The surface this nanobody covers on a DUF4142 domain-containing protein from Sphingomonas crocodyli consists of two helical stretches and the loop between them. It is rich in alanine, with lysines and glutamines nearby.

Target sequence: MSAQTYVMKAGASDLYEKTASQIALESTTNPGVKSFATMMVSDHSQSSAKVKAAAAKSGLTVKPPVLEPKQQSMIAALRATKGPARDALYISQQKAAHQEALALHQSYGKSGTSVPLKTAAGEIVPVVQHHIEILAKMK

Starting nanobody: QVQLQESGGGLVQAGGSLRLSCKASGITVSDYLMTWYRQAPGKERELVALILGDRVGTTVDSVKGRFTISRDNVQNTVYLEMNNLKPEDTAVYYCNAIAMRGSGLYWGQGTQVTVSS

Folding the sequences together gives this model.
């Protein structure tokens, strides 16, 4: 995958994670969900900053991120749910999305051509792995 | 090959009822986030109802109390029961399936619902 495509996909992934987590934070009374969603907003903001800085070092122009069609549908579904149903949907979505994010960053870290972006991807992998471990303990 | 086939649309007078069906093949509806959308002429598609597993099933506020989503796992079919229909409910209704694992996003072709005053 090209450096431009990686930056676009990483940006879309982080935008989805921040948006979904902000929606969960608007309503959740579950302390586990509140803690996890707070972490998502912080960690995926830091991941976006790393990718943006690495993209600049690679001479890339970074466009504002946009949600992919599936991500748009996932956000719409979260907004349409309330209470414990929203919490359950959020966790289900988070489990799926983090597996996709892990694959994205691992693939670019292994086979990418931009050294700054490969380094950023390699630093993001353990962050995403940690999120997956937390999610595995959640109902 | 995944297919979603909507049926049950038609012309109905205000206050009437319809039941839409979305029969799926190539997926198991109980494993997917199943959603009903509608699109009125000149408007964006909007979500009206969704169901996932046993813990997530809801309708949006604008249709709450009038629309009900349900799933029949034996028939591999999702339903939208629509009661007390209003002219504002006139739209093409689409079934949508979102994979909770992998990249699957599938749409049906839609079924027209027309509510006359």
């Amino acid at each position: 995958m090209s450096a431009q495509t990686y930056v676009m996909k990483a940006g879309a992934s982080d935008l989805y994670e921040k948006t979904a987590s902000q929606i969960a934070l608007e309503s959740t009374t579950n302390p586990g969900v509140k803690s996890f969603a707070t972490m998502m907003v912080s960690d995926h903001s830091q991941s976006s900053a790393k990718v943006k800085a690495a993209a600049a070092k690679s001479g890339l122009t970074v466009k504002p991120p946009v949600l992919e069609p599936k991500q748009q549908s996932m956000i719409a579904a979260l907004r349409a749910t309330k209470g414990p149903a929203r919490d359950a949907l959020y966790i289900s979505q988070q489990k799926a999305a983090h597996q996709e994010a892990l694959a994205l960053h691992q693939s670019y870290g292994k086979s990418g051509t931009s050294v700054p972006l490969k380094t950023a991807a390699g630093e993001i992998v353990p962050v995403v792995q940690h999120h997956i471990e937390i999610l595995a303990k959640m109902k | 090959q995944v297919q979603l086939q909507e049926s049950g649309g038609g012309l109905v007078q205000a206050g009437g009822s319809l039941r839409l069906s979305c029969k799926a093949s190539g997926i198991t509806v109980s494993d997917y986030l199943m959603t009903w959308y509608r699109q009125a002429p000149g408007k964006e598609r909007e979500l009206v109802a969704l169901i996932l597993g046993d813990r997530v099933g809801t309708t949006v506020d604008s249709v709450k109390g009038r629309f009900t989503i349900s799933r029949d796992n034996v028939q591999n079919t999702v339903y939208l029961e629509m009661n007390n229909l209003k002219p504002e409910d006139t739209a093409v209704y689409y079934c949508n399936a979102i994979a909770m694992r992998g990249s699957g996003l599938y749409w049906g072709q839609g079924t027209q619902v027309t509510v006359s005053s």

Every structure and change in binding here is predicted, not measured. Numbering runs sequentially along each chain rather than by an antibody scheme, and residues are the binder's unless marked as the target's.

At the start, framework Leu47 and CDR2 residues Leu50 and Thr58 together cover target Ala76, Ala77, Ala80 and Thr81. Leu33 of CDR1 meets target Leu89, and framework Asp61 forms a salt bridge with target Lys82. CDR3 gathers around target Lys70, while its Met100 reaches target Ser92 and Gln93. Each variant is made from, and compared with, the best design so far, called the parent.

Q: Which way does predicted affinity move with leucine 50 to valine and glycine 104 to aspartate?

A: Sharply downward. Leu50 rests against target Ala77 and Thr81, and the shorter valine may fail to reach them. The variant cannot be placed reliably on the target, however, and either replacement could be responsible.

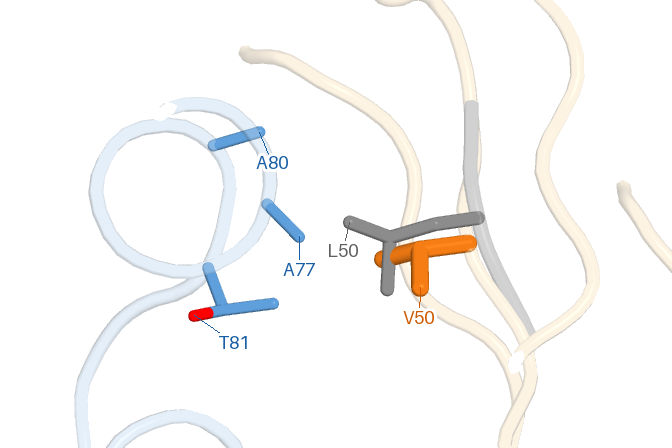
Leucine 50 to valine beside target Ala77, Ala80 and Thr81, with the old side chain gray, the new orange and the target's residues blue. The close-ups each come from a single predicted structure, whose polar contacts are dashed; a bond that most other predictions lack is treated as absent in the text.

Q: Are leucine 50 to methionine, threonine 58 to glycine and glycine 104 to phenylalanine tolerated?

A: No, much predicted affinity is lost, and no dependable complex emerges. Leu50 and Thr58 both touch target Thr81, so a flexible methionine and a missing side chain may loosen the same patch.

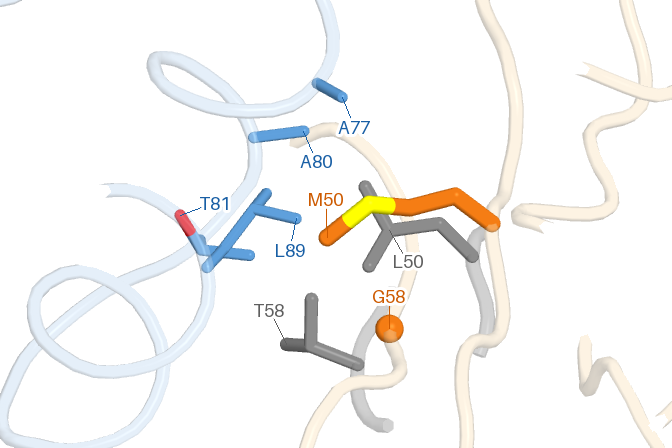
Leucine 50 to methionine and threonine 58 to glycine, near target Ala77, Ala80 and Thr81.

Q: How does modelled binding shift, if at all, with threonine 59 to phenylalanine and alanine 99 to valine?

A: It shifts far downward, leaving the binder's position uncertain. Thr59 only grazes target Ala80, and Ala99 hydrogen-bonds to target Lys70 through its backbone, so the old contacts offer no clear explanation.

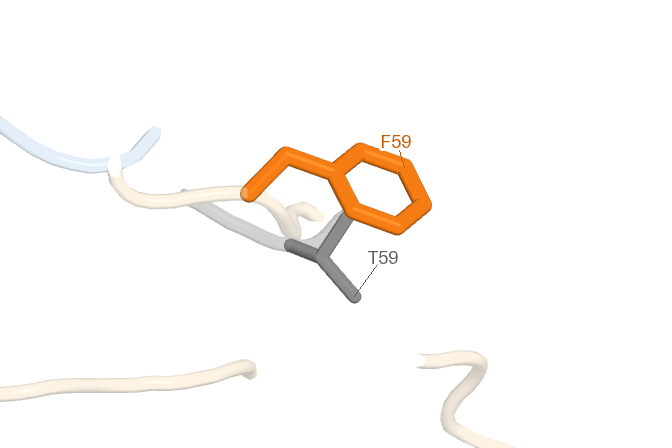
Threonine 59 to phenylalanine, overlaid on the parent's pose.

Q: What affinity change is expected for arginine 55 to isoleucine and threonine 58 to asparagine?

A: An increase, and this variant becomes the parent. Arg55 only skims the target, whereas Ile55 settles against target Ala88, whose methyl group suits a nonpolar partner. Asn58 touches target Thr81 less than threonine does, making isoleucine the likelier contributor, though it is not tested alone.

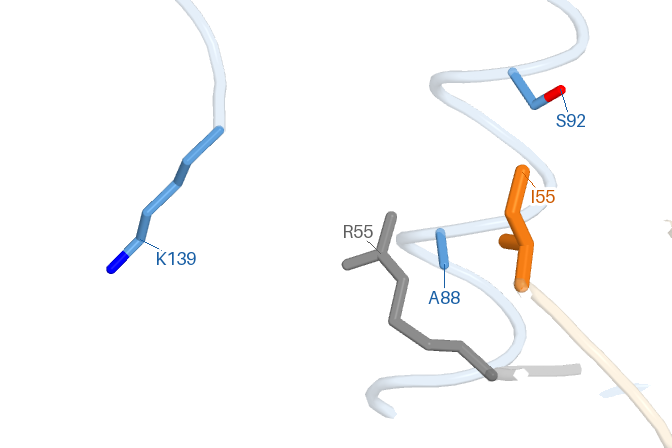
Arginine 55 to isoleucine, near target Ala88, Ser92 and Lys139.

Q: Where does predicted affinity go with leucine 52 to phenylalanine, glycine 102 to alanine and leucine 105 to proline?

A: Steeply downward, with no reliable placement. The Gly102 backbone hydrogen-bonds to target Lys70, and Leu105 lies against target Pro69. Alanine and proline both restrict backbone geometry, which may distort this part of CDR3.

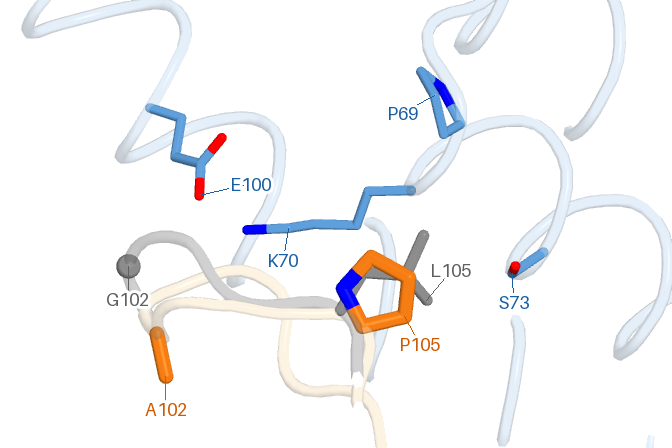
Leucine 105 to proline and glycine 102 to alanine, near target Pro69, Lys70 and Glu100.

Q: Does the binder tolerate leucine 50 to phenylalanine, asparagine 58 to serine and serine 103 to arginine?

A: No, computed affinity falls heavily, and the new contacts are uncertain. A ring may not fit where Leu50 meets target Ala77 and Thr81, and arginine may be repelled by target Lys70.

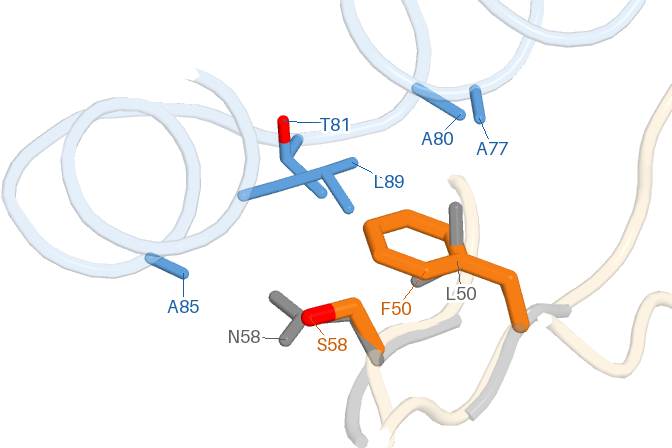
Leucine 50 to phenylalanine and asparagine 58 to serine, overlaid on the parent's pose near target Ala77, Thr81 and Ala85.

Q: Can you tell how binding shifts with threonine 59, isoleucine 98 and serine 103 each changed to leucine?

A: It is predicted to shift far downward, without a settled complex. Ile98 presses on target Lys70 and Ser73, while the other two hardly reach the target. Leucine branches differently and may spoil that fit.

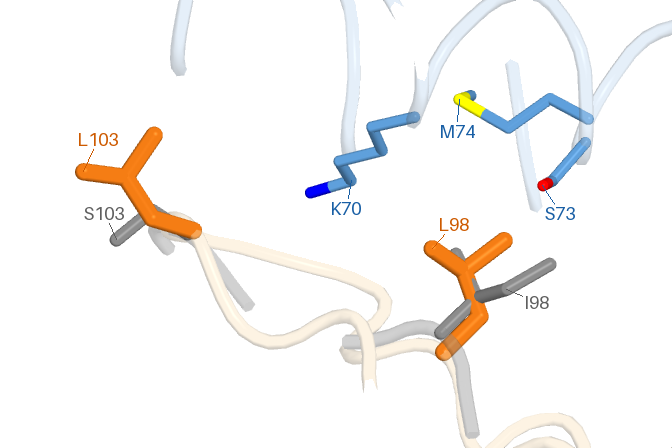
Isoleucine 98 and serine 103 to leucine, near target Lys70, Ser73 and Met74.

Q: What is the expected affinity change for isoleucine 55 to glycine and methionine 100 to leucine?

A: A large decrease. Gly55 gives up target Ala88, and Leu100 keeps target Ser92 but loses Gln93. Val56 also comes away from target Leu89. Both replacements shorten the binder's reach, which plausibly explains the loss.

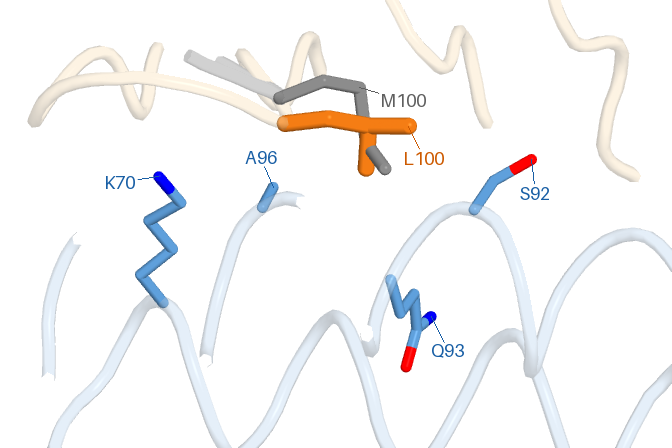
Methionine 100 to leucine, near target Ser92, Gln93 and Ala96.

Q: In which direction does computed affinity move with leucine 50 to tyrosine and leucine 52 to lysine?

A: Far downward, and the binder finds no convincing position. Tyrosine may crowd target Ala77 and Thr81, while lysine brings a charge to where Leu52 brushes the nonpolar target Leu89.

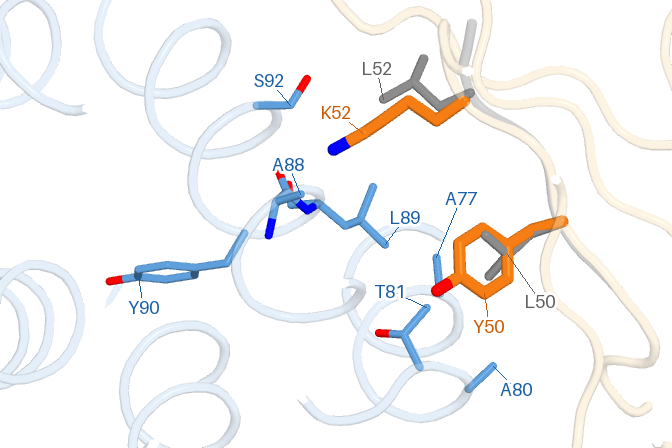
Leucine 50 to tyrosine and leucine 52 to lysine, overlaid on the parent's pose near target Ala77, Thr81 and Leu89.

Q: Are valine 29 to threonine, glycine 104 to aspartate and leucine 105 to asparagine tolerated?

A: No, predicted affinity is lost. None of the new residues holds a contact with the target. The clearest casualty is the nonpolar contact of Leu105 with target Pro69, whose ring offers little to a polar asparagine.

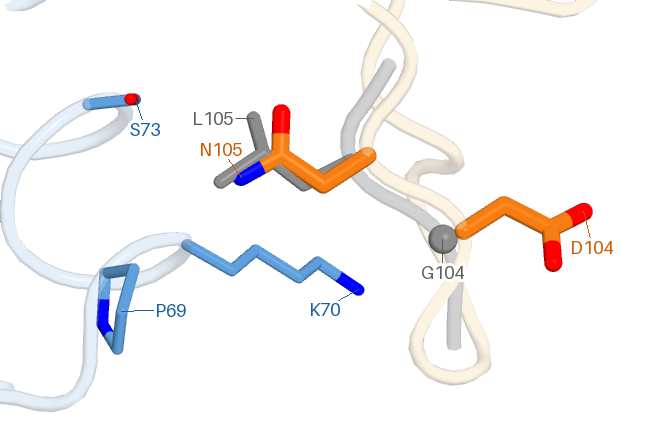
Leucine 105 to asparagine and glycine 104 to aspartate, near target Pro69, Lys70 and Ser73.

Q: How, if at all, does modelled binding respond to leucine 50 to phenylalanine, alanine 99 to valine and serine 103 to glycine?

A: It drops steeply, with no trustworthy complex. Crowding at target Ala77 and Thr81 is again plausible, but Val99 also appears in an earlier large loss, so the cause stays open.

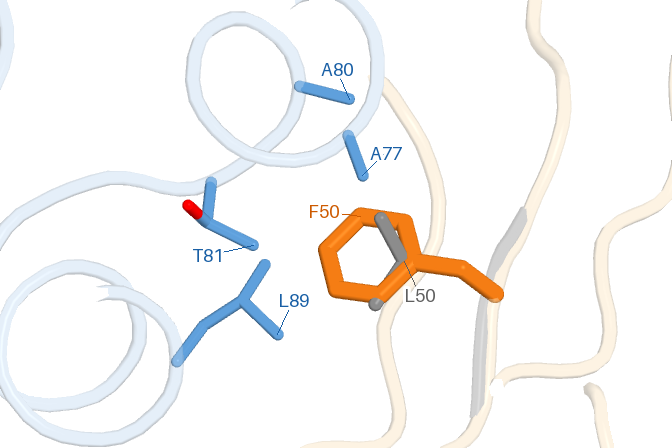
Leucine 50 to phenylalanine, overlaid on the parent's pose near target Ala77, Ala80 and Thr81.

Q: What affinity change should we expect from valine 29 to isoleucine, serine 30 to aspartate and serine 103 to aspartate?

A: An increase, and all three are carried forward. The contacts do not explain it: none of the three touches the target steadily, Leu47 loses target Ala76, and Val56 loses target Leu89. Longer-range attraction between Asp103 and target Lys70 is only a possibility.

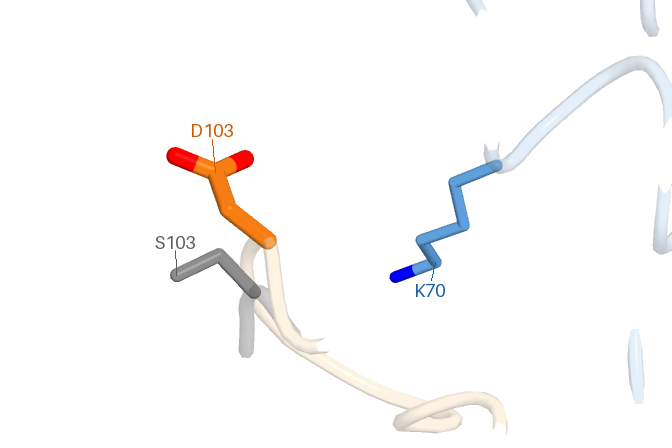
Serine 103 to aspartate, with target Lys70.

Q: Which way does predicted affinity go with leucine 33 to proline, leucine 50 to valine and isoleucine 55 to valine?

A: Sharply downward, with the placement unresolved. The parent's three side chains meet target Leu89, Ala77, Thr81 and Ala88. Trimming them together may leave gaps, and proline may also strain the backbone.

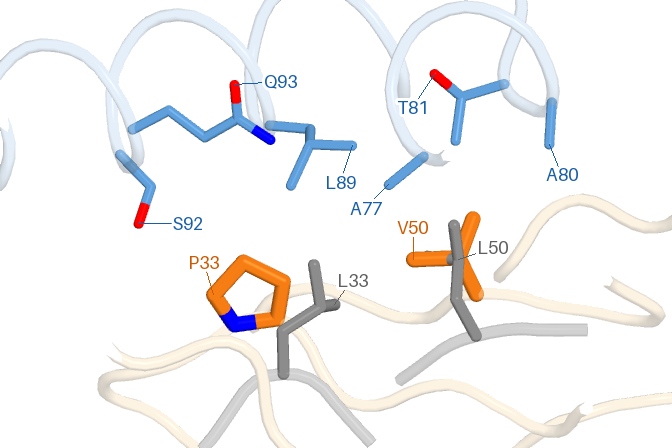
Leucine 50 to valine and leucine 33 to proline, near target Ala77, Thr81 and Leu89.

Q: Can the binder accept leucine 52 to glutamine, isoleucine 55 to valine and glycine 104 to glutamate?

A: No, predicted affinity suffers greatly, and no firm pose results. Glutamine adds polarity near target Leu89, valine may fall short of target Ala88, and losing glycine may constrain CDR3.

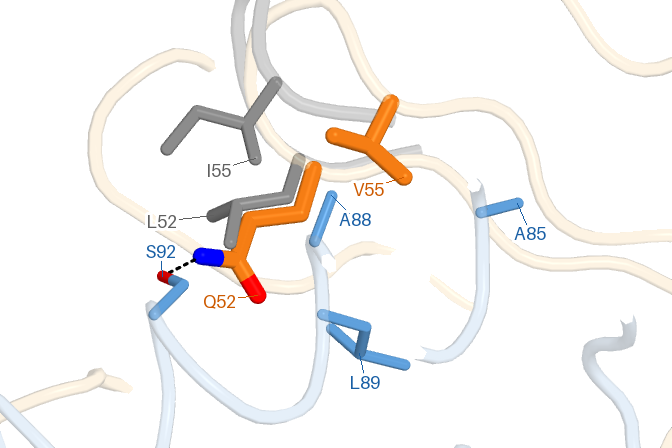
Isoleucine 55 to valine and leucine 52 to glutamine, near target Ala88, Leu89 and Ser92.

Q: Can you say how modelled binding shifts with threonine 28 to serine, asparagine 58 to threonine and isoleucine 98 to valine?

A: It shifts upward, giving a new parent. Val98 keeps target Lys70 but releases Ser73. In the outgoing parent, Asn58 hydrogen-bonds to the backbone of target Ala80 and leans on Thr81, both of which the restored threonine merely brushes. Position 28 makes no steady contact, Leu47 trades target Ala77 for Ala76, and Leu33 eases off target Leu89. These changes are mostly losses and leave the gain unexplained.

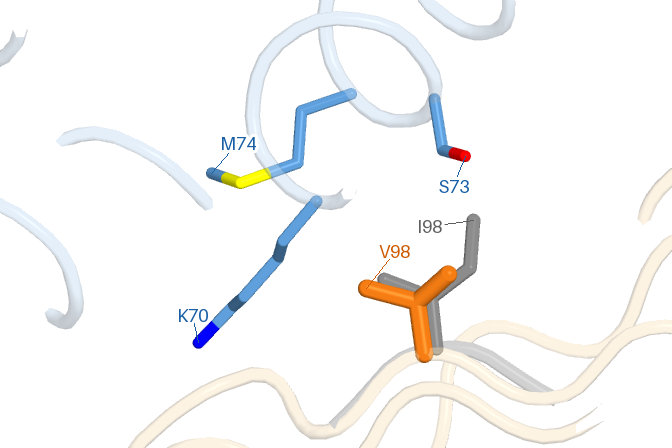
Isoleucine 98 to valine, near target Lys70, Ser73 and Met74.

Q: What affinity change is expected for leucine 52 to phenylalanine, valine 56 to histidine and alanine 99 to tryptophan?

A: A decrease. Phe52 sits closer against target Leu89 and Ser92, Ile55 and Thr58 gain contacts, and Trp99 keeps the backbone bond to target Lys70. But His56 loses valine's hold on target Ala85 and Leu89, Arg101 leaves target Gln99, and Gly102 loses its backbone bond to target Glu100. The losses apparently outweigh the added packing.

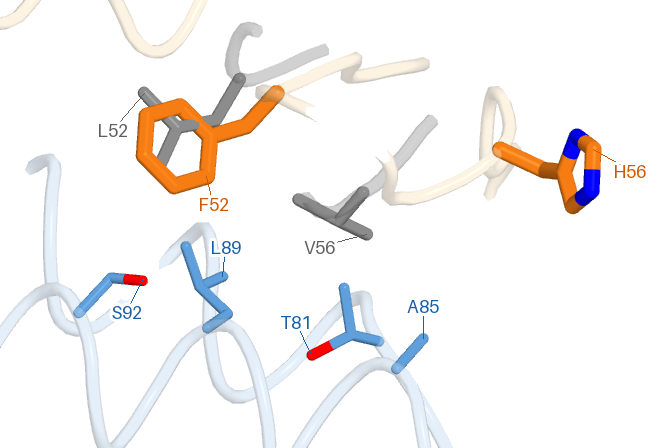
Leucine 52 to phenylalanine and valine 56 to histidine, near target Ala85, Leu89 and Ser92.

Q: Where does computed affinity move with leucine 33 to threonine and leucine 105 to isoleucine?

A: Far downward, with no reliable complex. Leu33 now only skims target Ala77 and Leu89, while Leu105 rests on target Pro69. Both new side chains branch next to the backbone, which may alter their reach or the loops' shape.

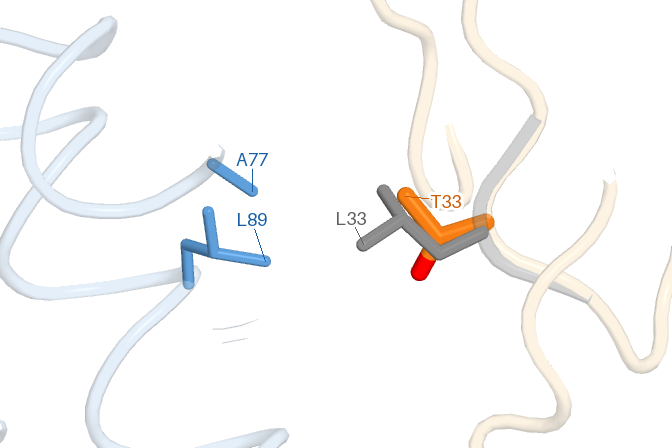
Leucine 33 to threonine, overlaid on the parent's pose near target Ala77 and Leu89.

Q: Are methionine 100 to tyrosine and arginine 101 to asparagine tolerated?

A: No, the predicted loss of affinity is large. Tyr100 keeps target Ser92 but exchanges Gln93 for Ala96, and Asn101 no longer reaches target Gln99. Long, flexible side chains may follow this helix better than a rigid ring or a short amide.

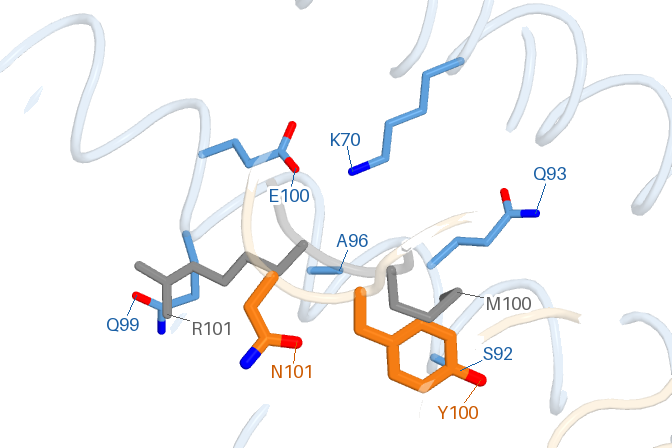
Methionine 100 to tyrosine and arginine 101 to asparagine, near target Ser92, Gln93, Ala96 and Gln99.

The best design is the variant that introduces Ser28 and Val98 and restores Thr58, having inherited Ile29, Asp30, Ile55 and Asp103. It is predicted to bind far better than the start, with a confidently modelled interface.

Final nanobody: QVQLQESGGGLVQAGGSLRLSCKASGISIDDYLMTWYRQAPGKERELVALILGDIVGTTVDSVKGRFTISRDNVQNTVYLEMNNLKPEDTAVYYCNAVAMRGDGLYWGQGTQVTVSS

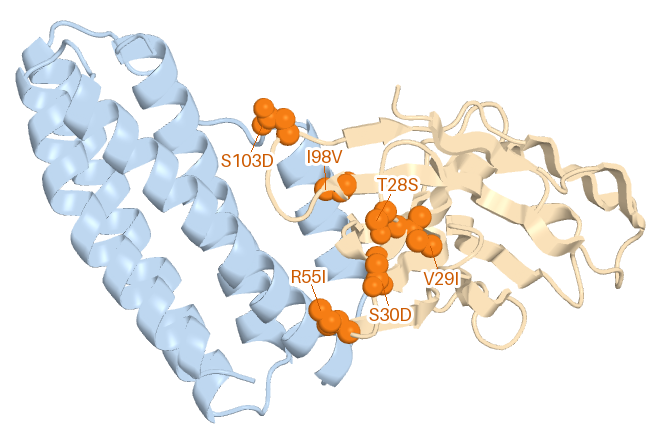
The final complex, with the target pale blue, the binder pale orange and side chains that differ from the start as orange spheres.

The predictions favor medium-sized aliphatic side chains over this target's alanine-rich surface: Leu47 on target Ala76 and Ala80, Leu50 on target Ala77 and Thr81, Ile55 on target Ala88, and Val56 on target Ala85 and Leu89. Asp61 supplies a negative charge for target Lys82, although neither it nor Leu47 is ever varied.

In CDR3, they favor a compact Val98 against target Lys70, a leucine at 105 on target Pro69, and the long Met100 and Arg101 along target Ser92, Gln93 and Gln99. The favored loop shape lets the backbones of Ala99 and Gly102 hydrogen-bond to target Lys70, with Gly102 also reaching target Glu100.

They argue against replacing the leucines at 33, 50, 52 or 105, even conservatively, and against shrinking Ile55, adding aromatic rings at the interface or giving up the CDR3 glycines. Because every variant combines replacements, these preferences are inferred from patterns, and none is established for a single residue.